Antibody mutations at the surface of a lumazine synthase

A single glutamine, on a helix of our target, is met by both the heavy and the light chain of the antibody. The target is 6,7-dimethyl-8-ribityllumazine synthase from Nitrososphaerota, an enzyme of riboflavin biosynthesis, and the binder is an antibody Fv. Every structure and every effect on binding here is computed, and none is measured.

Here is the target: MKIAIVVAEFNQKITSRMYDVALETAKKLNLDVIHTSNVPGIFDMPLVIDKLLQRSDVDAVVTLGAVIKGQTKHDEVIAHSTARNIAKLSVKHQKPVSLGISGPGMQVRQAYARIRPVSENAVNAVFKVHNEIKEIEK

And here is the starting design: VH: QVQLVQSGAEVKKPGASVKVSCKASGYIFTGYNYNWMRQAPGQGLEWMGWIKTINRKTTYADKFQGRVTFTLDTSISTAYMELSRLRSDDTAVYYCARQHIVLRSLDYWGQGTLVTVSS VL: DVVMTQSPLSLPVTLGQPASISCRSSQSLLDDQGDAYLHWYLQKPGQSPQLLIYLEDKRFSGVPDRFSGSGSGTDFTLKISRVEAEDVGVYYCMQTLKAPYTFGQGTKLEIK

Folding the sequences together gives this model.
Amino acid sequence: MKIAIVVAEFNQKITSRMYDVALETAKKLNLDVIHTSNVPGIFDMPLVIDKLLQRSDVDAVVTLGAVIKGQTKHDEVIAHSTARNIAKLSVKHQKPVSLGISGPGMQVRQAYARIRPVSENAVNAVFKVHNEIKEIEK
Amino acid sequence: QVQLVQSGAEVKKPGASVKVSCKASGYIFTGYNYNWMRQAPGQGLEWMGWIKTINRKTTYADKFQGRVTFTLDTSISTAYMELSRLRSDDTAVYYCARQHIVLRSLDYWGQGTLVTVSS
Amino acid sequence: DVVMTQSPLSLPVTLGQPASISCRSSQSLLDDQGDAYLHWYLQKPGQSPQLLIYLEDKRFSGVPDRFSGSGSGTDFTLKISRVEAEDVGVYYCMQTLKAPYTFGQGTKLEIK
Repeated sequence: MKIAIVVAEFNQKITSRMYDVALETAKKLNLDVIHTSNVPGIFDMPLVIDKLLQRSDVDAVVTLGAVIKGQTKHDEVIAHSTARNIAKLSVKHQKPVSLGISGPGMQVRQAYARIRPVSENAVNAVFKVHNEIKEIEK
Repeated sequence: QVQLVQSGAEVKKPGASVKVSCKASGYIFTGYNYNWMRQAPGQGLEWMGWIKTINRKTTYADKFQGRVTFTLDTSISTAYMELSRLRSDDTAVYYCARQHIVLRSLDYWGQGTLVTVSS
Repeated sequence: DVVMTQSPLSLPVTLGQPASISCRSSQSLLDDQGDAYLHWYLQKPGQSPQLLIYLEDKRFSGVPDRFSGSGSGTDFTLKISRVEAEDVGVYYCMQTLKAPYTFGQGTKLEIK
């Protein structure tokens, strides 16, 4: 299974650790990480995801980001809009895209506490969904 | 147990080419970018360029443009640097290092490869 | 190109005493989000460089807490609170904000 990772640079002290956990989890699941893209913020992910999902060598995309309360105007609107666009892209391309974006509405302390569970779950989700789709298509 | 192991020392004549390998282990090779540096005897570190895993995109420092080529072989987790038209002032230790794609730091380095260019 | 200037270039220190190394960039190393892409390396005698500090002030894994970094967008400092014999070597600052990536000239730390 070949995956791409899209990681936001916004809150990079958190998202860099999320990336490290995602790589650890991918290694444990014996997944091939064939591409990694940096984007400035989570709002910038949908176009990059669309391009990655067009590639025949990409089976799934893992997103990594953190939305901390009060750092951006309308952080809830941005987080919900991004999640909706990601879900649409996943169906459009018939490939899993996981939402490894913590928040919205969390404090900094919560963002650090959520690094491992959010990142591990994001990688596990594309693995499980990919396998479920294969079972359905049998 | 992150490790980058480079190919052994080389002695070359002026005008020749050298290809240095950098084999990675203990991590997902494609999760990082790869940089090459050199260090002439008794001198400081000099950045030669980088290669991104995204599309094998390369950026070379101007003084090496046209003489250096970076490649990757992901099937064996190996990065390569080839330097052509060697001259005596290319005598240096050549290093590879992996680059964290978010932090941009060079967190693990190879042991270095001495390339000696003599007539 | 971003020019990195270290001072001093030679730093003799008595064991157990503090040390301070300065690095100045010709341009701000801050990105749009306020993060400084300035890293510190130690090259021990006969070894390859090793990462000490990333993003101005973050210690890399396994680096002792006697090492600390600070700075502003153009002026950066590496401090060693109490120098030990294993700290001998050449210290480099490096910027990774803009290609070409550039190093300072190096600061050779020696025990008196």

Residues are numbered sequentially along each chain, with no antibody numbering scheme. Each mutation is made on the best design so far, which we call the working design, and is compared with it.

We begin with light p.Gln33Asp, in CDR-L1, where the glutamine rests against target Phe10. Once it is introduced, the predicted interaction weakens sharply. The antibody can no longer be placed reliably, so there are no new contacts to read. A shorter, charged side chain is plausibly a poor neighbour for an aromatic ring.

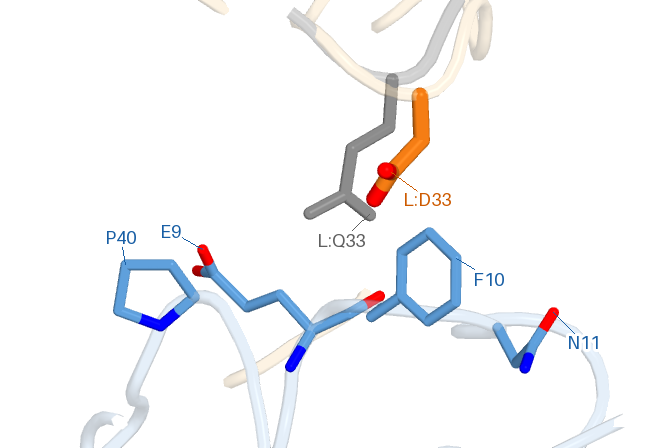
Light p.Gln33Asp is laid onto the starting pose near target Phe10 and Pro40, with the old side chain gray, the new one orange and target residues blue. The close-ups each come from a single predicted structure, whose polar contacts are dashed; the description keeps to bonds found in a majority of the models.

Heavy p.Ile101Leu takes us to CDR-H3. The isoleucine lies against target Tyr19 and Thr36, and its backbone hydrogen-bonds to target Asn38. This variant should bind far less tightly than the working design. Its position on the target is uncertain, but since the two side chains are isomers, we can suspect that shape matters here.

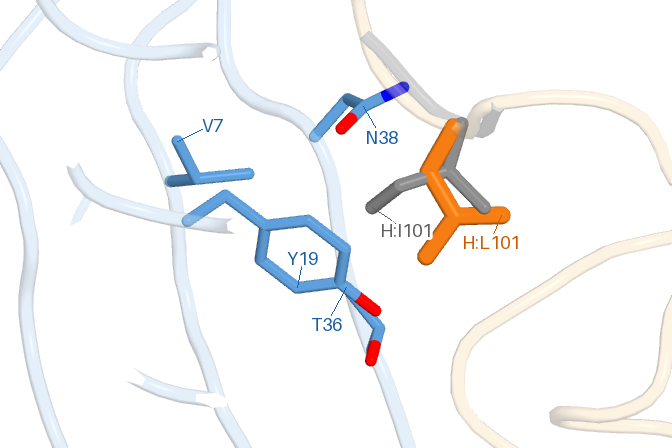
Heavy p.Ile101Leu is overlaid on the starting pose beside target Tyr19, Thr36 and Asn38.

In the same loop, heavy p.Leu103Tyr replaces a leucine that touches target Ser16. Next to the working design, the variant is predicted to bind much worse. No dependable arrangement of the complex emerges. The ring may be too bulky to sit against this helix.

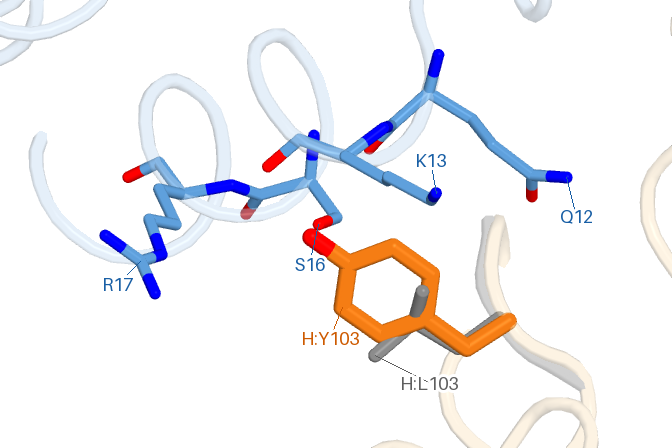
Heavy p.Leu103Tyr is set on the starting pose near target Lys13, Ser16 and Arg17.

Heavy p.Thr30Asn, in CDR-H1, changes a threonine that hydrogen-bonds to the backbone of target Val33. It leaves the modelled hold on the target far looser, with no trustworthy placement. Asparagine can also form hydrogen bonds, but its polar atoms sit farther out and perhaps miss that backbone.

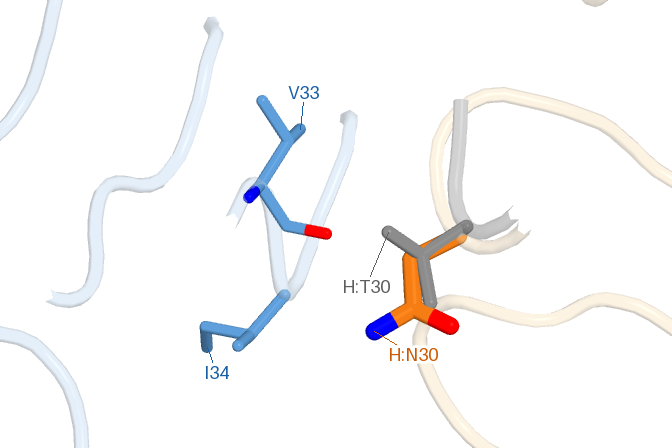
Heavy p.Thr30Asn is laid onto the starting pose beside target Val33 and Ile34.

Heavy p.Thr30Glu exchanges that same partner of target Val33 for an acid. Relative to the working design, this makes the antibody a much poorer predicted binder. Again the geometry is unresolved. Glutamate is longer and normally cannot donate a hydrogen bond, so both results suggest a need for threonine's short hydroxyl.

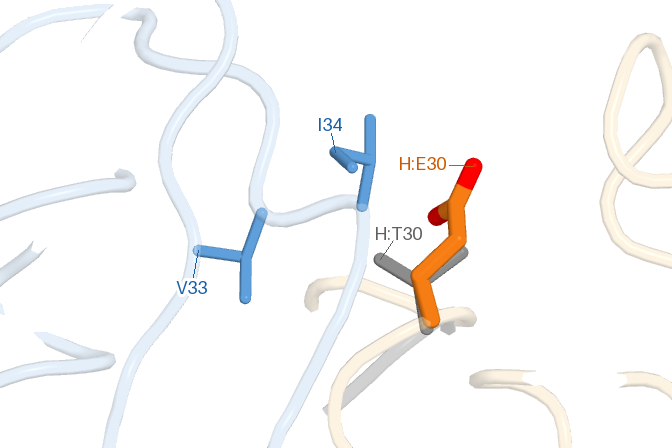
Heavy p.Thr30Glu is overlaid on the starting pose near target Val33 and Ile34.

Heavy p.Ile101Thr alters the isoleucine lying on target Tyr19 and Thr36. With threonine in place, the computed interaction weakens greatly, and no binding mode can be trusted. Threonine keeps the branch near the backbone but is smaller and more polar, so branching alone seems insufficient.

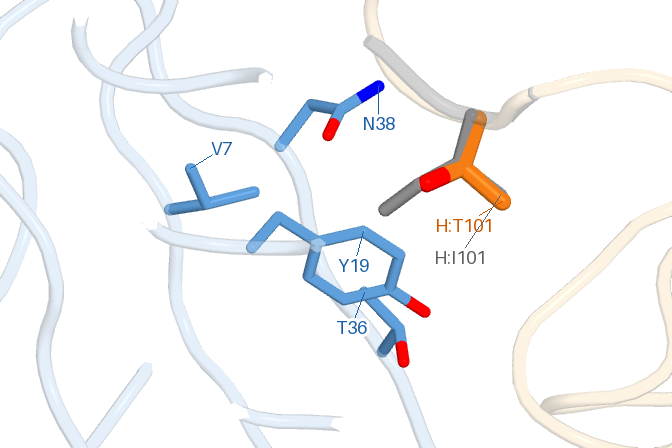
Heavy p.Ile101Thr is set on the starting pose among target Val7, Tyr19, Thr36 and Asn38.

In CDR-H2, heavy p.Ile54Asn replaces an isoleucine that leans on target His35. This variant should bind far more tightly than the working design, and we carry it forward. Asparagine keeps the histidine contact and adds a hydrogen bond to the backbone of target Thr36. The likely gain is that an amide satisfies a polar group on this strand, which a hydrocarbon cannot do.

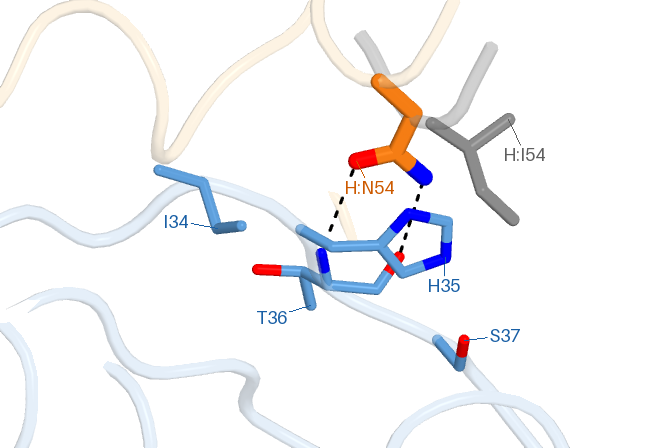
Heavy p.Ile54Asn is shown with target Ile34, His35, Thr36 and Ser37.

Heavy p.Ile28Thr changes a CDR-H1 residue nestled among target Leu23, Ala26, Lys27 and Val33. Next to the working design, it is expected to bind worse. Threonine still touches target Leu23 and Val33, and hydrogen-bonds to the backbone of the former, but it loses Ala26 and Lys27. The new bond apparently does not repay the lost nonpolar contact.

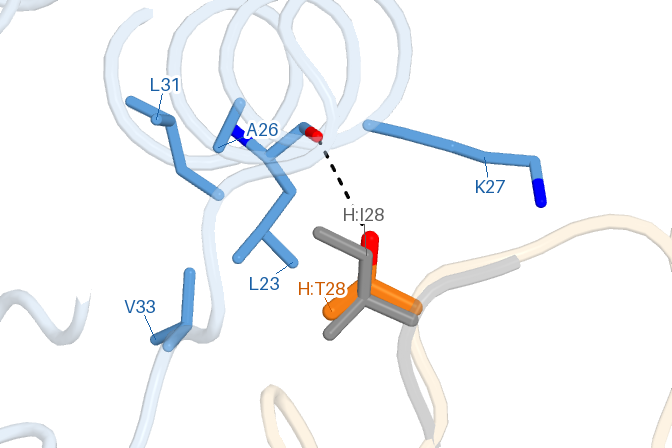
Heavy p.Ile28Thr sits among target Leu23, Ala26, Lys27 and Val33.

Heavy p.Asn54Val replaces the asparagine that meets target His35 and the Thr36 backbone. It leaves the predicted hold looser than the working design's. Valine keeps only the histidine contact. Elsewhere light Asp31 gains a hydrogen bond to target Gln12, but losing the bond to the strand probably matters more.

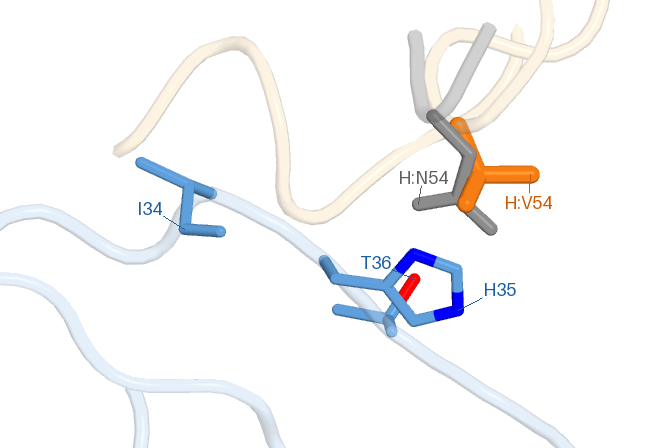
Heavy p.Asn54Val appears beside target Ile34, His35 and Thr36.

Heavy p.Ile28Tyr puts a ring where isoleucine contacts target Leu23, Ala26, Lys27 and Val33. It makes the antibody a far poorer predicted binder. Tyrosine lies against target Asp32 and Val33 and hydrogen-bonds to the backbone of target Leu31 and Val33, while heavy Arg104 gains a salt bridge to target Glu9. Yet this position no longer touches the helix, which may explain why tyrosine fares worse than threonine.

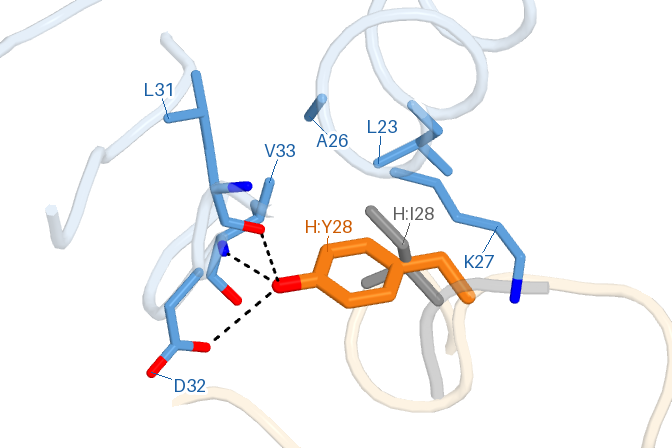
Heavy p.Ile28Tyr is drawn with target Leu23, Ala26, Lys27, Leu31, Asp32 and Val33.

Heavy p.Ile101Phe brings an aromatic side chain to the position touching target Tyr19, Thr36 and Asn38. Once it is introduced, the modelled interaction weakens markedly. The local contacts all survive, so they do not explain the drop. Light Tyr37 does lose its hydrogen bond to target Gln12, hinting that the larger residue shifts the antibody.

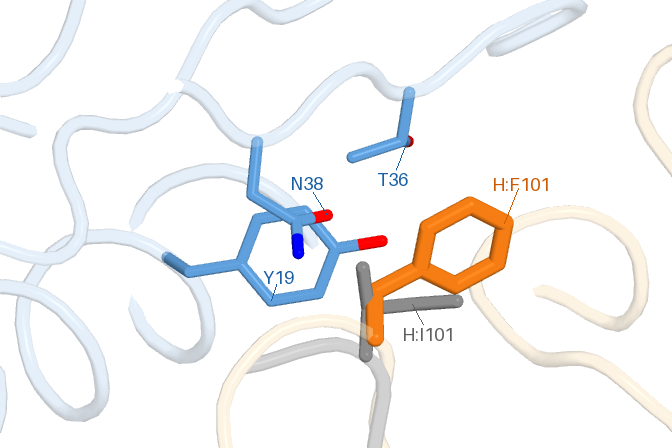
Heavy p.Ile101Phe faces target Tyr19, Thr36 and Asn38.

Light p.Lys58Glu reverses a charge in CDR-L2, where the lysine lies against target Lys13. The variant should bind more tightly than the working design, and it takes over that role. Glutamate keeps the contact and forms a salt bridge with target Lys13, as light Asp57 now does too. Presumably the benefit comes from turning repulsion into attraction.

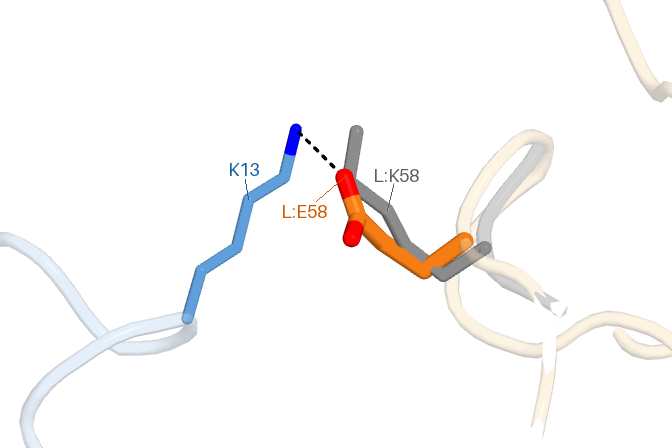
Light p.Lys58Glu is shown next to target Lys13.

Heavy p.Ile101Thr now returns on a background carrying heavy Asn54 and light Glu58, again replacing the side chain that meets target Tyr19 and Thr36. Next to the working design, it is predicted to bind far worse. This time we can inspect the complex. The backbone bond to target Asn38 remains, but both packing contacts vanish, which suggests that threonine underfills the space.

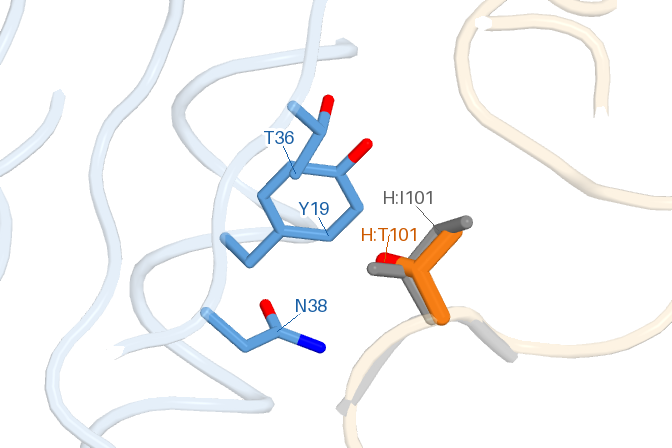
Heavy p.Ile101Thr is drawn with target Tyr19, Thr36 and Asn38.

Heavy p.Asn54Thr puts a hydroxyl in place of the amide that contacts target His35 and bonds to the Thr36 backbone. It leaves the computed hold much looser. Only the histidine contact remains, so polarity seems of little use without asparagine's reach. The contacts do not tell us why threonine costs more than valine.

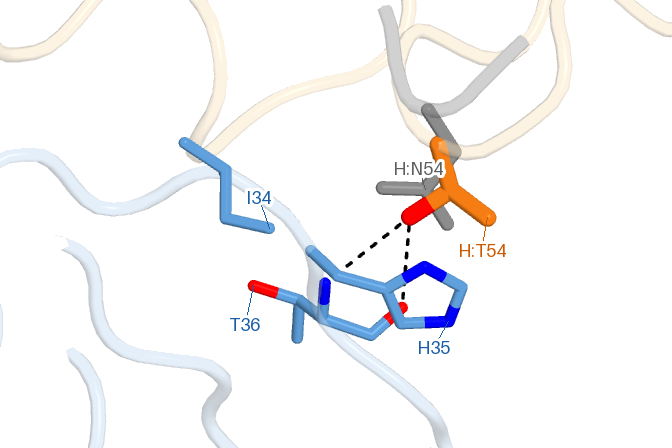
Heavy p.Asn54Thr lies beside target Ile34, His35 and Thr36.

Heavy p.Leu103Asn changes the leucine resting on target Ser16. Relative to the working design, it makes the antibody a better predicted binder, and we keep it. Asparagine hydrogen-bonds to the serine, and heavy His100 gains a bond to that serine's backbone. Heavy His100 and Val102 now touch target Tyr19, while heavy Ile101 loses that contact and heavy Ile28 loses target Leu23. A compact polar group probably suits the serine better than leucine or a bulky tyrosine does, though the wider rearrangement may contribute.

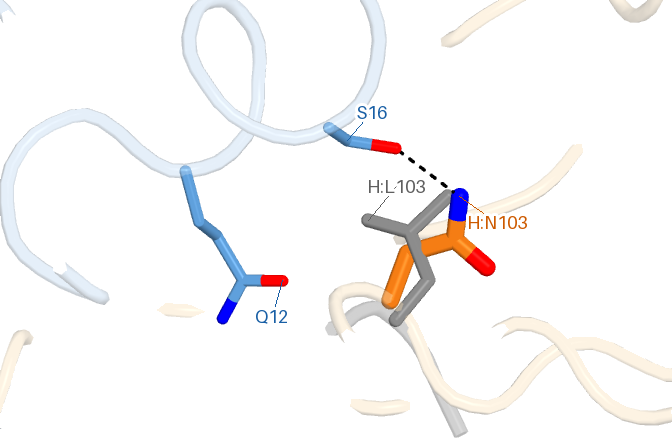
Heavy p.Leu103Asn is shown with target Gln12 and Ser16.

The best design overall thus carries heavy p.Ile54Asn, light p.Lys58Glu and heavy p.Leu103Asn. It is predicted to bind far better than the start, and its interface is modelled with confidence. In this complex light Glu58 still touches target Lys13 but makes its salt bridge with target Arg17, while light Asp57 pairs with Lys13.

Here is its sequence: VH: QVQLVQSGAEVKKPGASVKVSCKASGYIFTGYNYNWMRQAPGQGLEWMGWIKTNNRKTTYADKFQGRVTFTLDTSISTAYMELSRLRSDDTAVYYCARQHIVNRSLDYWGQGTLVTVSS VL: DVVMTQSPLSLPVTLGQPASISCRSSQSLLDDQGDAYLHWYLQKPGQSPQLLIYLEDERFSGVPDRFSGSGSGTDFTLKISRVEAEDVGVYYCMQTLKAPYTFGQGTKLEIK

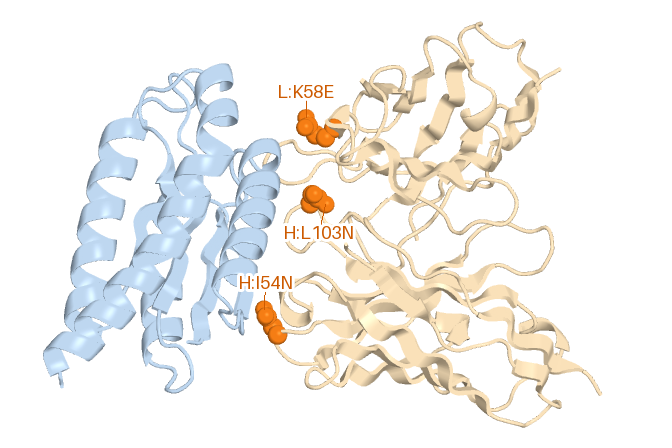
The whole final complex shows the target in pale blue and the binder in pale orange, with side chains that differ from the start as orange spheres.

So what does this target want from a binder? The predictions favor isoleucine at heavy 28, against target Ala26, Lys27 and Val33, and at heavy 101, against target Thr36 with a backbone bond to Asn38. They favor short polar side chains of just the needed reach: heavy Thr30 for the backbone of target Val33, heavy Asn54 for the backbone of target Thr36, and heavy Asn103 for target Ser16. On the light chain, they favor a neutral Gln33 beside target Phe10 and acidic residues facing target Lys13 and Arg17. Light Asp35 and Tyr37 hydrogen-bond to Gln12, the target glutamine we began with, although no design tests them.

The same predictions argue against rings at heavy 28, 101 and 103, against smaller or differently branched side chains at heavy 101, against longer ones at heavy 30, and against a positive charge at light 58. An added hydrogen bond looks worthwhile where the residue keeps its existing partner, and a poor trade where it gives up a snug nonpolar fit.